Side-chain swaps in a minibinder against a MoaD/ThiS family protein

The target is a MoaD/ThiS family protein from Photobacterium, or possibly one domain of it.

Target sequence: MNTEINVVINVPKALGESVEISLNKPSSILEVINNNLEKSIIDKIIYDNEFSRFALIYLNGERVKNSDSLVFTSKNDIDIIIPMAGG

Starting binder sequence: SEEEEKKKIIKEILEYIEELIDEGKSLSKILDAFDASKAFYDKLGNEEAVDIAKKFKEKFEENGTKDLKVALEEVKKEFLQ

Computed backbone of the complex, before any changes:
């Protein structure tokens, strides 16, 4: 393998377990999420190829609002927080 | 009663915040989660939701209190009795 892009994807514990993957090329956060998370989780955070306004997405500790942001460094932490909806 | 329903809703959000703290989320992520939950608080009154988040931050920043769990417990005491 000639890629060294490692990613940990942390999802809300109620929805599933964290996923650890390796990428063979730089990818957008959107691609990483769509290719590696369960559809039930994806449906809560992605609408029309954009992040839901109720999803909090962090890449290496920094808030990301753009689903086109690239994952390209050797070690990455994607943290996904979905605050409770009212009800 | 309406007051009991408000406390139930407050309890649910504070339990969610406690899970975030237990998962090791930073203060900034916790505050973001409070802020993103304001629609959840629309049934309670937006001012109460803002007060809870402000109180949590104040308790964390108080002299000698740099522990997210301690701050959360003090907020629980104030709003859930």
């Amino acid at each position: 393998m000639n890629t060294e892009i490692n990613v940990v994807i942390n999802v809300p514990k109620a929805l599933g377990e964290s996923v650890e993957i390796s990428l063979n090329k730089p990818s957008s956060i959107l691609e990483v999420i769509n290719n590696n998370l369960e559809k039930s989780i994806i449906d809560k955070i992605i609408y029309d190829n954009e992040f839901s306004r109720f999803a909090l997405i962090y890449l290496n500790g920094e808030r990301v609002k753009n689903s086109d942001s690239l994952v390209f460094t050797s070690k990455n932490d994607i943290d996904i927080i979905i605050p409770m909806a009212g009800g | 009663s309406e007051e009991e329903e408000k406390k139930k809703i407050i309890k649910e959000i504070l339990e969610y915040i406690e899970e975030l703290i237990d998962e090791g989320k930073s203060l900034s992520k916790i505050l973001d989660a409070f802020d993103a939950s304001k629609a959840f608080y629309d049934k309670l009154g937006n001012e109460e939701a803002v007060d809870i988040a402000k109180k949590f931050k104040e308790k964390f920043e108080e002299n000698g209190t740099k522990d997210l769990k301690v701050a959360l417990e003090e907020v629980k005491k104030e709003f859930l009795q």

All structures and binding changes here are computed from modelled interfaces, not measured.

1. Does a binder with tryptophan in place of Tyr16 and phenylalanine in place of Lys43 bind better than the starting design? Prediction: Yes, far better. On the binder's first helix, Tyr16 rests against target Pro83 and Met84 and hydrogen-bonds to the Ile82 backbone. Trp16 preserves all this, and its larger ring also lies against target Ile81 and Ile82. On the second helix, Phe43 meets target Arg53 and Phe54, where lysine has no lasting contact. Both swaps plausibly bury more nonpolar surface. This mutant becomes the incumbent, the design that subsequent swaps build on and are compared with.

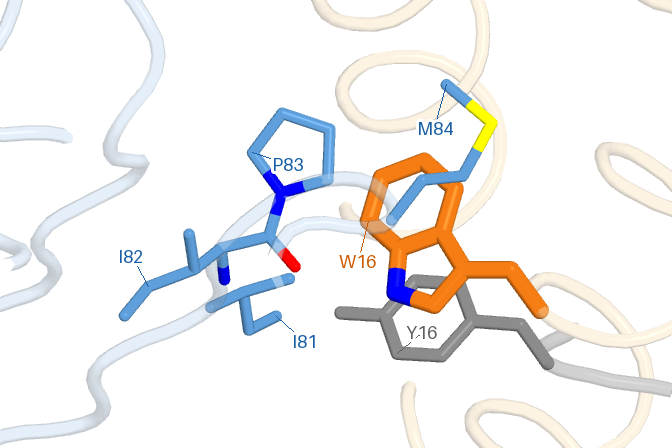
Tryptophan in place of Tyr16 beside target Ile81 to Met84, with the old side chain gray, the new one orange and target residues blue. Here and below, any dashes link polar atoms that lie close in one sampled model; a bond that most other predictions lack is treated as absent in the text.

2. Is it bad news for binding to put asparagine in place of Glu12, threonine in place of Ser26 and leucine in place of Ala36? Prediction: No, it's good news. On the second helix, Ala36 reaches only target Leu56, whereas Leu36 also engages Phe54, Ile82 and Pro83. Binder residues 12 and 26 have no firm contact before or after. Filling that hydrophobic patch is the likeliest explanation, though leucine is not tested alone. All three swaps enter the incumbent.

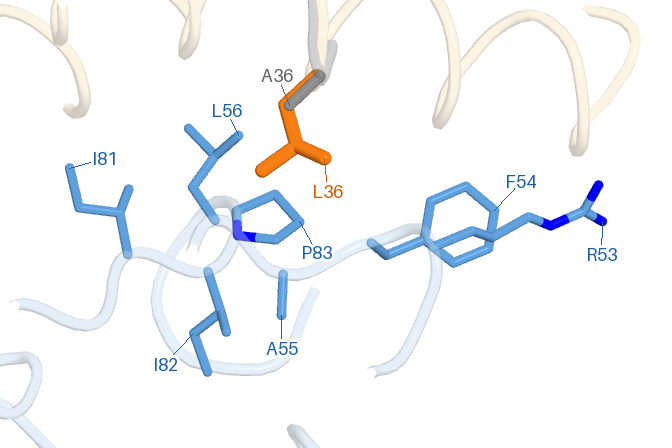
Leucine in place of Ala36, among target Phe54, Leu56, Ile82 and Pro83.

3. Does the mutant with serine in place of Asp32 retain, exceed or fall short of the incumbent's binding? Prediction: It falls far short. Asp32, on the binder's second helix, hydrogen-bonds to target Tyr58 and leans on Leu56. With serine, no reliable binding arrangement emerges. The shorter, uncharged side chain may be unable to reach the tyrosine.

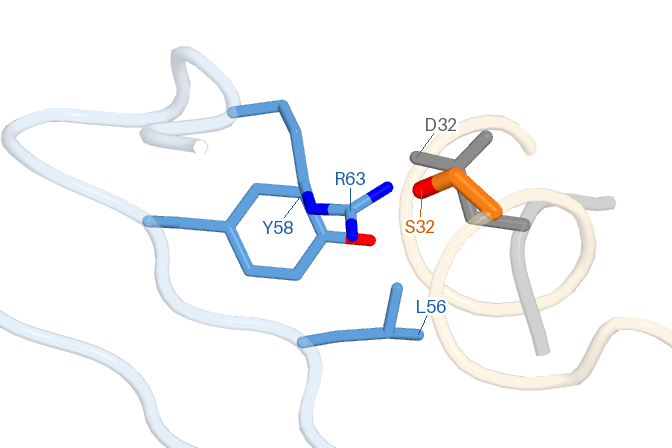
Serine in place of Asp32, overlaid on the incumbent's pose, near target Leu56, Tyr58 and Arg63.

4. Would you keep or drop a mutant with leucine in place of Lys29, asparagine in place of Phe40 and methionine in place of Phe43? Prediction: Drop it; binding suffers badly. Leu29 stays against target Tyr58 and Ile81 but cannot form lysine's salt bridge to Asp79. Binder residues 40 and 43 both leave target Phe54: Asn40 only grazes Arg53, and Met43 moves to Pro83 and the Gly86 backbone. The binder shifts, and its Trp16 loses the hydrogen bond. Removing both rings from Phe54 may matter most.

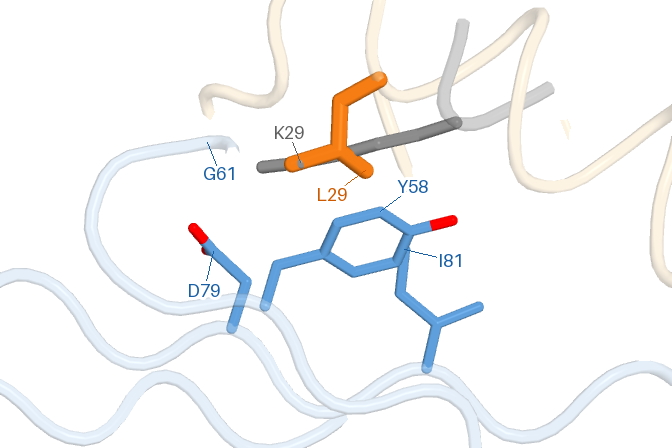
Leucine in place of Lys29, beside target Tyr58, Gly61, Asp79 and Ile81.

5. Tyrosine in place of Trp16, methionine in place of Lys29 and alanine in place of Leu36: helps, hurts or neutral? Prediction: It hurts greatly. Tyr16 keeps the backbone hydrogen bond but gives up side-chain contact with target Ile81 and Ile82, and Ala36 no longer reaches Phe54 or Ile82. Met29 loses the salt bridge and adds contact with target Gly61. The binder moves, pulling its Phe43 off the target. The two smaller side chains probably leave hydrophobic surface uncovered, but no single swap can be blamed.

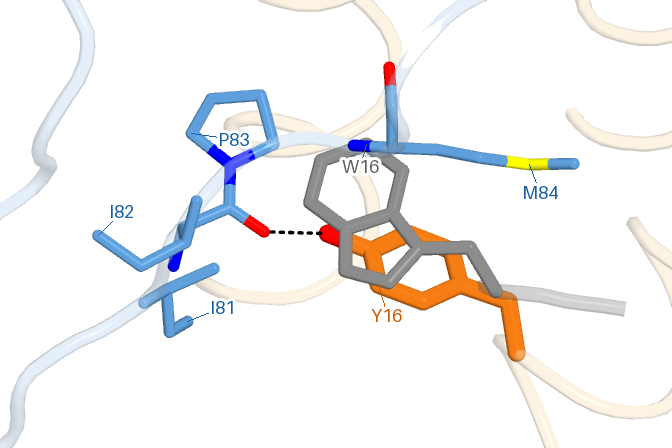
Tyrosine in place of Trp16, beside target Ile81 to Met84.

6. Does binding improve with serine in place of Lys25, glycine in place of Ala33 and glutamine in place of Leu36? Prediction: No, it drops sharply, and the model cannot place the binder with confidence. Lys25, in a binder loop, forms a salt bridge to target Asp79 and touches Ile81; serine lacks its charge and reach. Ala33 only skims target Leu56, but glycine tends to loosen helices. Gln36 brings a polar amide to the greasy patch that leucine covers. Any of these could contribute.

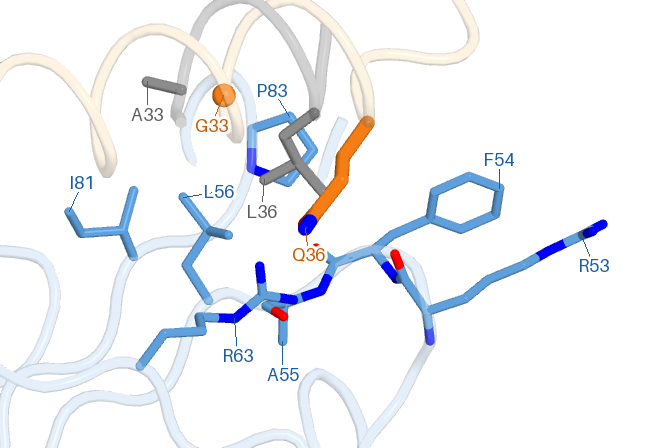
Glutamine in place of Leu36 and glycine in place of Ala33, overlaid on the incumbent's pose, near target Phe54, Leu56, Ile81 and Pro83.

7. Is binding in for bad news with methionine in place of Asn12, glutamate in place of Leu36 and leucine in place of Phe40? Prediction: Yes, very bad news, with no trustworthy complex. Glu36 would bury a charge among target Phe54, Leu56, Ile82 and Pro83, which is probably costly. Leu40 removes a ring that rests on target Phe54, while the binder's Asn12 has no stable contact to lose.

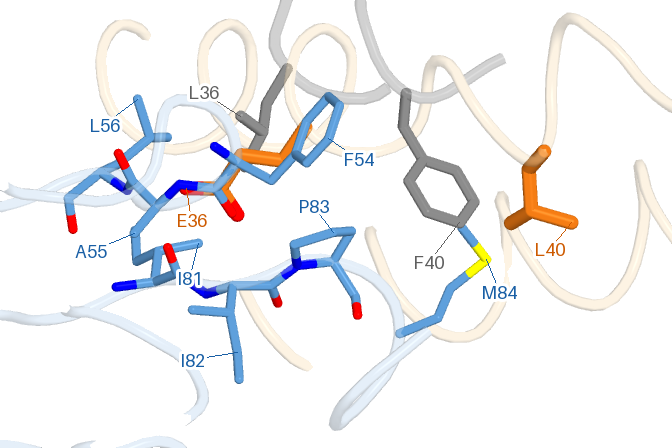
Glutamate in place of Leu36 and leucine in place of Phe40, overlaid on the incumbent's pose, near target Phe54, Leu56 and Pro83.

8. With phenylalanine in place of Trp16, alanine in place of Asp32 and histidine in place of Phe43, does the mutant match, beat or trail the incumbent? Prediction: It trails by a wide margin and has no dependable docked position. Phe16 cannot donate tryptophan's hydrogen bond to the target's Ile82 backbone, and Ala32 cannot accept one from Tyr58. His43 offers target Arg53 and Phe54 a smaller, more polar ring. The individual costs cannot be separated.

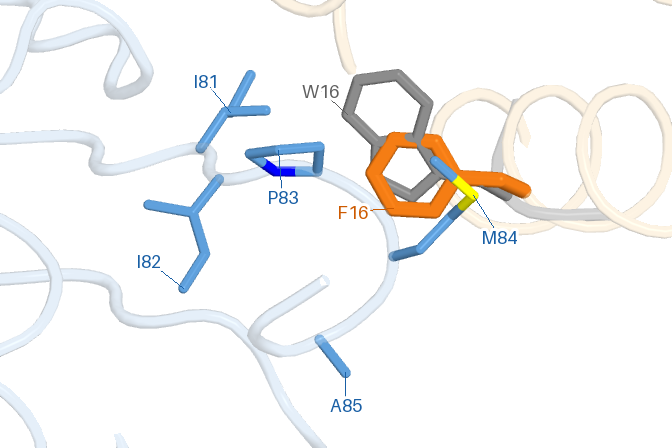
Phenylalanine in place of Trp16, overlaid on the incumbent's pose, beside target Ile81 to Ala85.

9. Would you keep or drop the mutant with serine in place of Asn12? Prediction: Drop it; binding is much weaker. On the binder's first helix, Asn12 has no persistent target contact, and Ser12 merely brushes target Met84. Yet the binder shifts: its Trp16 loses target Ile81 and the hydrogen bond to Ile82, and its Phe43 loses Arg53. These losses may account for the decline, but the contacts do not show why serine causes them.

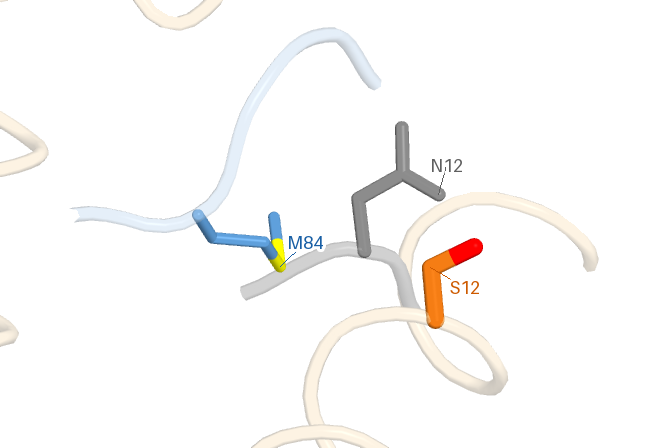
Serine in place of Asn12, near target Met84.

10. How would you rate tryptophan in place of Leu20 with alanine in place of Leu36: helpful, harmful or neutral? Prediction: Very harmful, leaving the binder's placement uncertain. Leu20, on the first helix, sits against target Ile81, where tryptophan may be too bulky. Ala36 is probably too short to cover the patch around target Phe54 and Ile82, as in mutant 5.

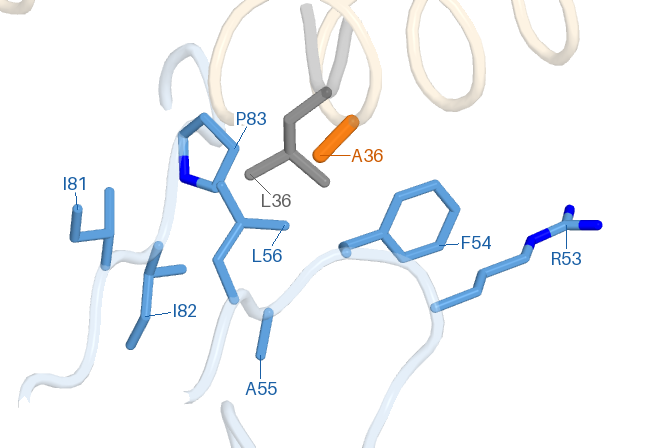
Alanine in place of Leu36, near target Phe54, Leu56, Ile82 and Pro83.

11. Is binding enhanced by leucine in place of Trp16, tryptophan in place of Glu23 and leucine in place of Lys29? Prediction: No, it is reduced. Glu23, on the first helix, hardly reaches target Lys13, whereas Trp23 settles against Asn10, Val11, Pro12 and Asp79. However, Leu16 retains only target Ile81 and loses the backbone hydrogen bond, and Leu29 keeps Tyr58 and gains Gly61 but leaves Asp79 and Ile81. The new contacts apparently fail to repay these losses.

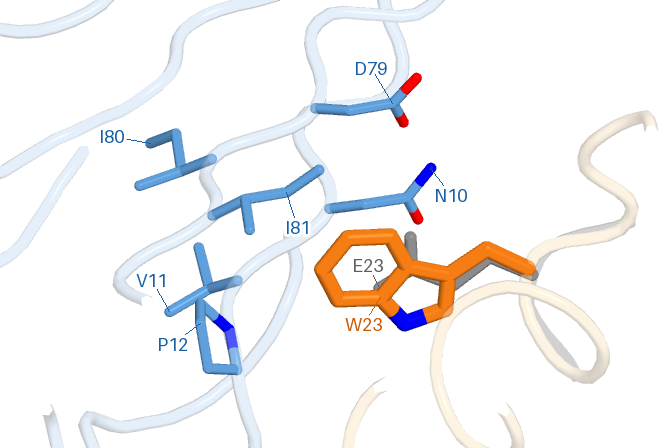
Tryptophan in place of Glu23, with the old binder overlaid on the new pose, near target Asn10, Val11, Pro12 and Asp79.

12. May I ask whether glutamate in place of Lys29 is bad news for binding? Prediction: Yes, severely so, and no convincing complex forms. On the binder's second helix, Lys29 lies along target Tyr58 and Ile81 and pairs with Asp79. Glutamate would face that aspartate with another negative charge, so repulsion is the likely cause.

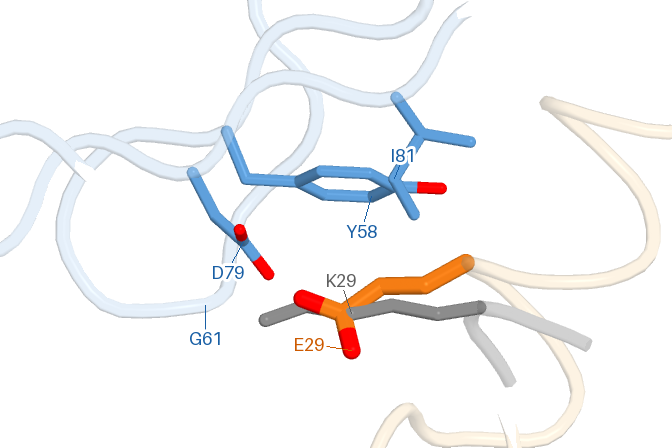
Glutamate in place of Lys29, overlaid on the incumbent's pose, near target Tyr58, Asp79 and Ile81.

13. Does methionine in place of Lys29 leave binding level with, above or below the incumbent's? Prediction: Above it. Met29 gives up the salt bridge and target Ile81 but lies against Tyr58, Gly61 and Asp79. The binder's Leu36 picks up Ile81, while its Asp32 leaves Leu56. A flexible, uncharged chain may suit this spot because it is cheaper to bury than lysine. The setback in mutant 5 therefore probably stems from its other swaps. Met29 joins the incumbent.

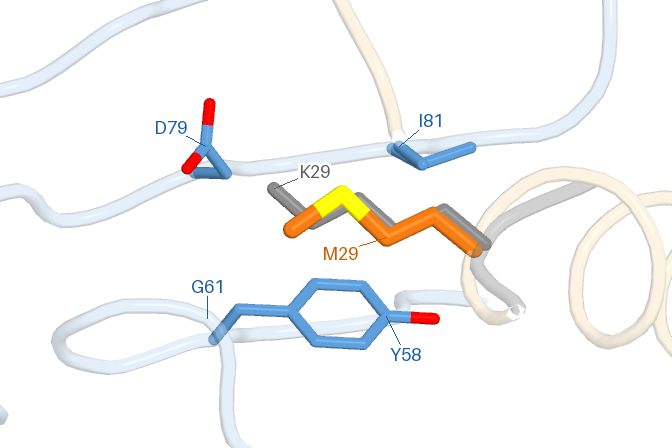
Methionine in place of Lys29, beside target Tyr58, Gly61, Asp79 and Ile81.

14. Would you keep or drop arginine in place of Lys6 together with valine in place of Ala49? Prediction: Drop them; binding suffers. Neither position, on the binder's first and third helices, holds the target before or after. Even so, binder Leu36 loses target Ile81 and Ile82, and binder Met29 trades Gly61 for Ile81. Any effect seems indirect, and the contacts do not reveal its origin.

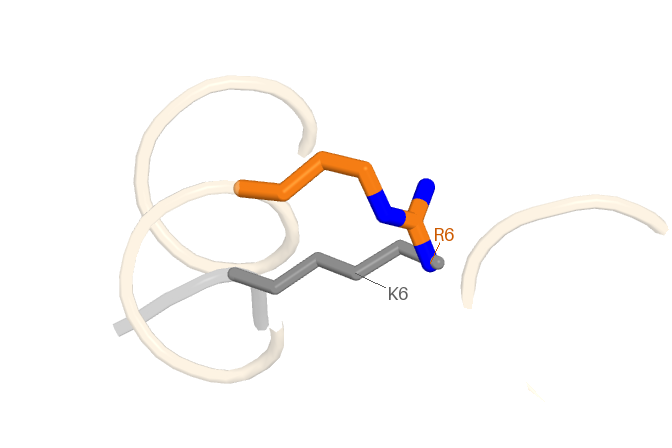
Arginine in place of Lys6, with no target residue close enough to draw.

15. Serine in place of Lys8 and glutamate in place of Lys55: helps, hurts or neutral? Prediction: Roughly neutral. These positions on the binder's first and third helices stay clear of the target, which probably explains the tolerance. Binder Tyr41 loses contact with target Met84 at little apparent cost. The incumbent stands.

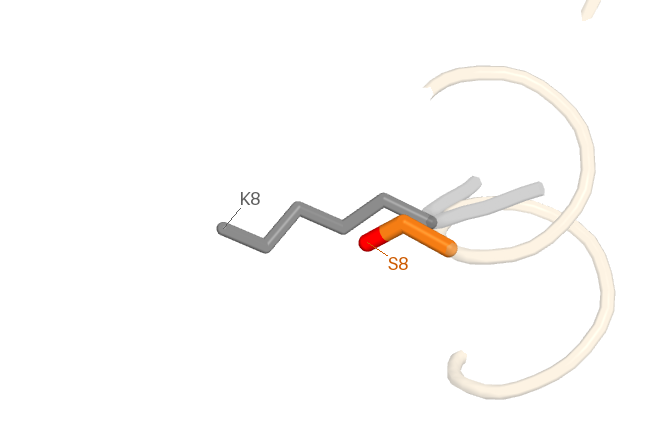
Serine in place of Lys8, with no target residue within drawing range.

16. Does the mutant with glutamate in place of Ala39 and glutamate in place of Asp51 bind more strongly? Prediction: No, binding is essentially unaltered. Ala39, on the second helix, only grazes target Phe54; Glu39 rests on it and forms a salt bridge with Arg53. Binder residue 51 remains out of contact. An exposed salt bridge may barely repay the cost of shedding water. Neither swap is carried forward.

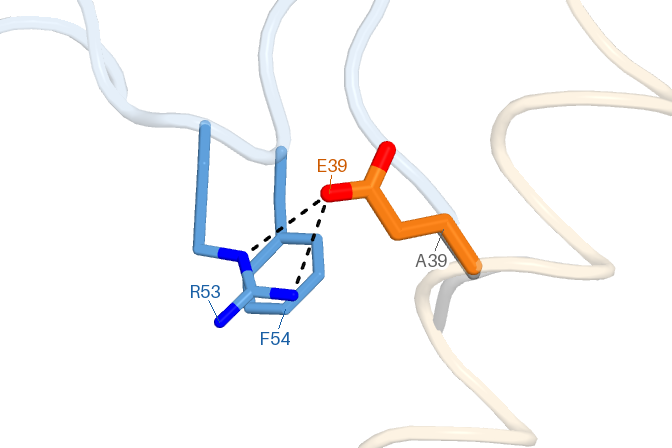
Glutamate in place of Ala39, beside target Arg53 and Phe54.

17. Would valine in place of Ala33 be bad news for binding? Prediction: Yes, very bad news. Ala33, on the second helix, lightly touches target Leu56 and Ile81. Val33 presses on Ile81, but binder Leu36 loses target Ile81 and Ile82, and binder Met29 loses Gly61. The branched side chain may wedge the helix away from the target.

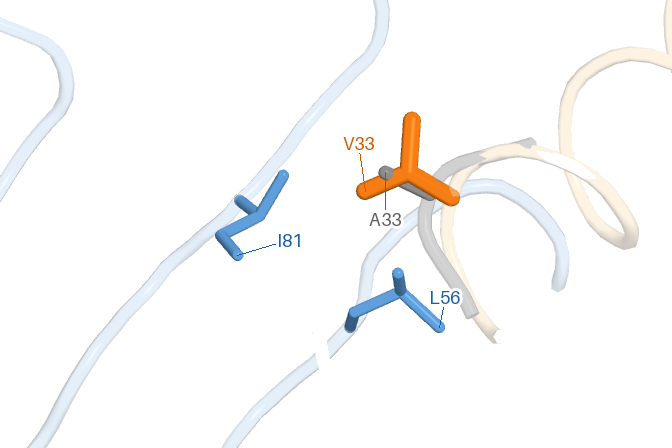
Valine in place of Ala33, near target Leu56 and Ile81.

18. Does the mutant with phenylalanine in place of Asp32 and methionine in place of Leu36 retain, exceed or fall short of the incumbent's binding? Prediction: It falls far short, without a credible docked arrangement. Phe32 cannot make aspartate's hydrogen bond to target Tyr58, and Met36 may fit the hydrophobic patch less snugly than leucine. Mutant 3 suggests that losing Asp32 could be enough.

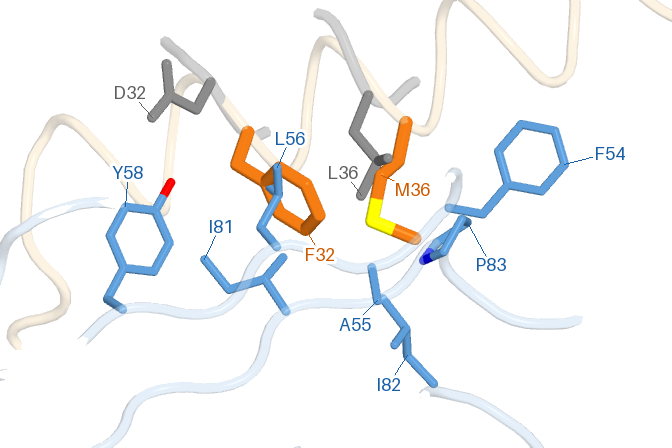
Methionine in place of Leu36 and phenylalanine in place of Asp32, overlaid on the incumbent's pose, near target Phe54, Leu56, Tyr58 and Ile81.

19. Would you keep or drop methionine in place of Ile13 with methionine in place of Trp16? Prediction: Drop them; binding weakens. Ile13's faint contact with target Met84 disappears. Of tryptophan's partners, Met16 keeps only target Pro83, and the backbone hydrogen bond is gone. Binder Leu36 also slips off target Ile81 and Ile82. Losing the broad, hydrogen-bonding ring is the probable cause.

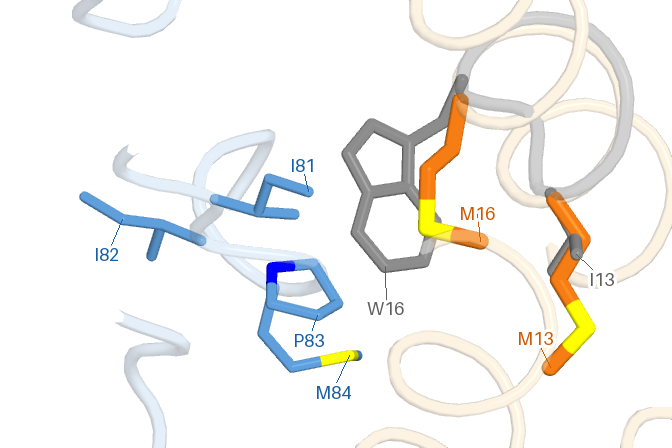
Methionine in place of both Trp16 and Ile13, near target Ile81 to Met84.

The best design overall is mutant 13, predicted to bind far better than the starting design, with a confidently modelled interface. Its swaps are Asn12, Trp16, Thr26, Met29, Leu36 and Phe43.

Final binder sequence: SEEEEKKKIIKNILEWIEELIDEGKTLSMILDAFDLSKAFYDFLGNEEAVDIAKKFKEKFEENGTKDLKVALEEVKKEFLQ

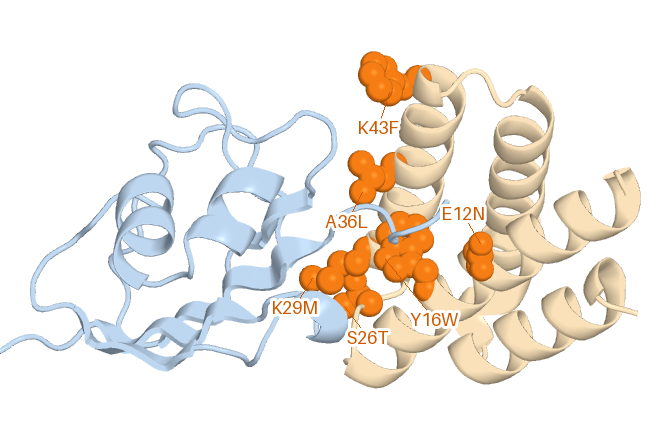
The final complex, with the target pale blue, the binder pale orange and side chains that differ from the start as orange spheres.

What does this target want from a binder? The predictions favor close hydrophobic coverage of its Phe54, Leu56 and Ile81 to Met84. On the binder, that means tryptophan at 16, which also hydrogen-bonds to the target's Ile82 backbone, leucine at 20 and 36, and phenylalanine at 40 and 43. Much of this evidence comes from combined swaps. The favored polar contacts are binder Asp32 with target Tyr58 and binder Lys25 with target Asp79. At binder position 29, methionine is predicted to beat lysine despite forgoing a salt bridge. Binder position 33 appears to need alanine's small size, and asparagine is preferred to serine at 12, where it touches target Met84 in the final model.

The predictions argue against a negative charge at binder position 29, smaller side chains at 16, small or polar ones at 36, branching at 33 and the removal of Asp32. They give no reason to trade these central contacts for new ones at the edge of the interface.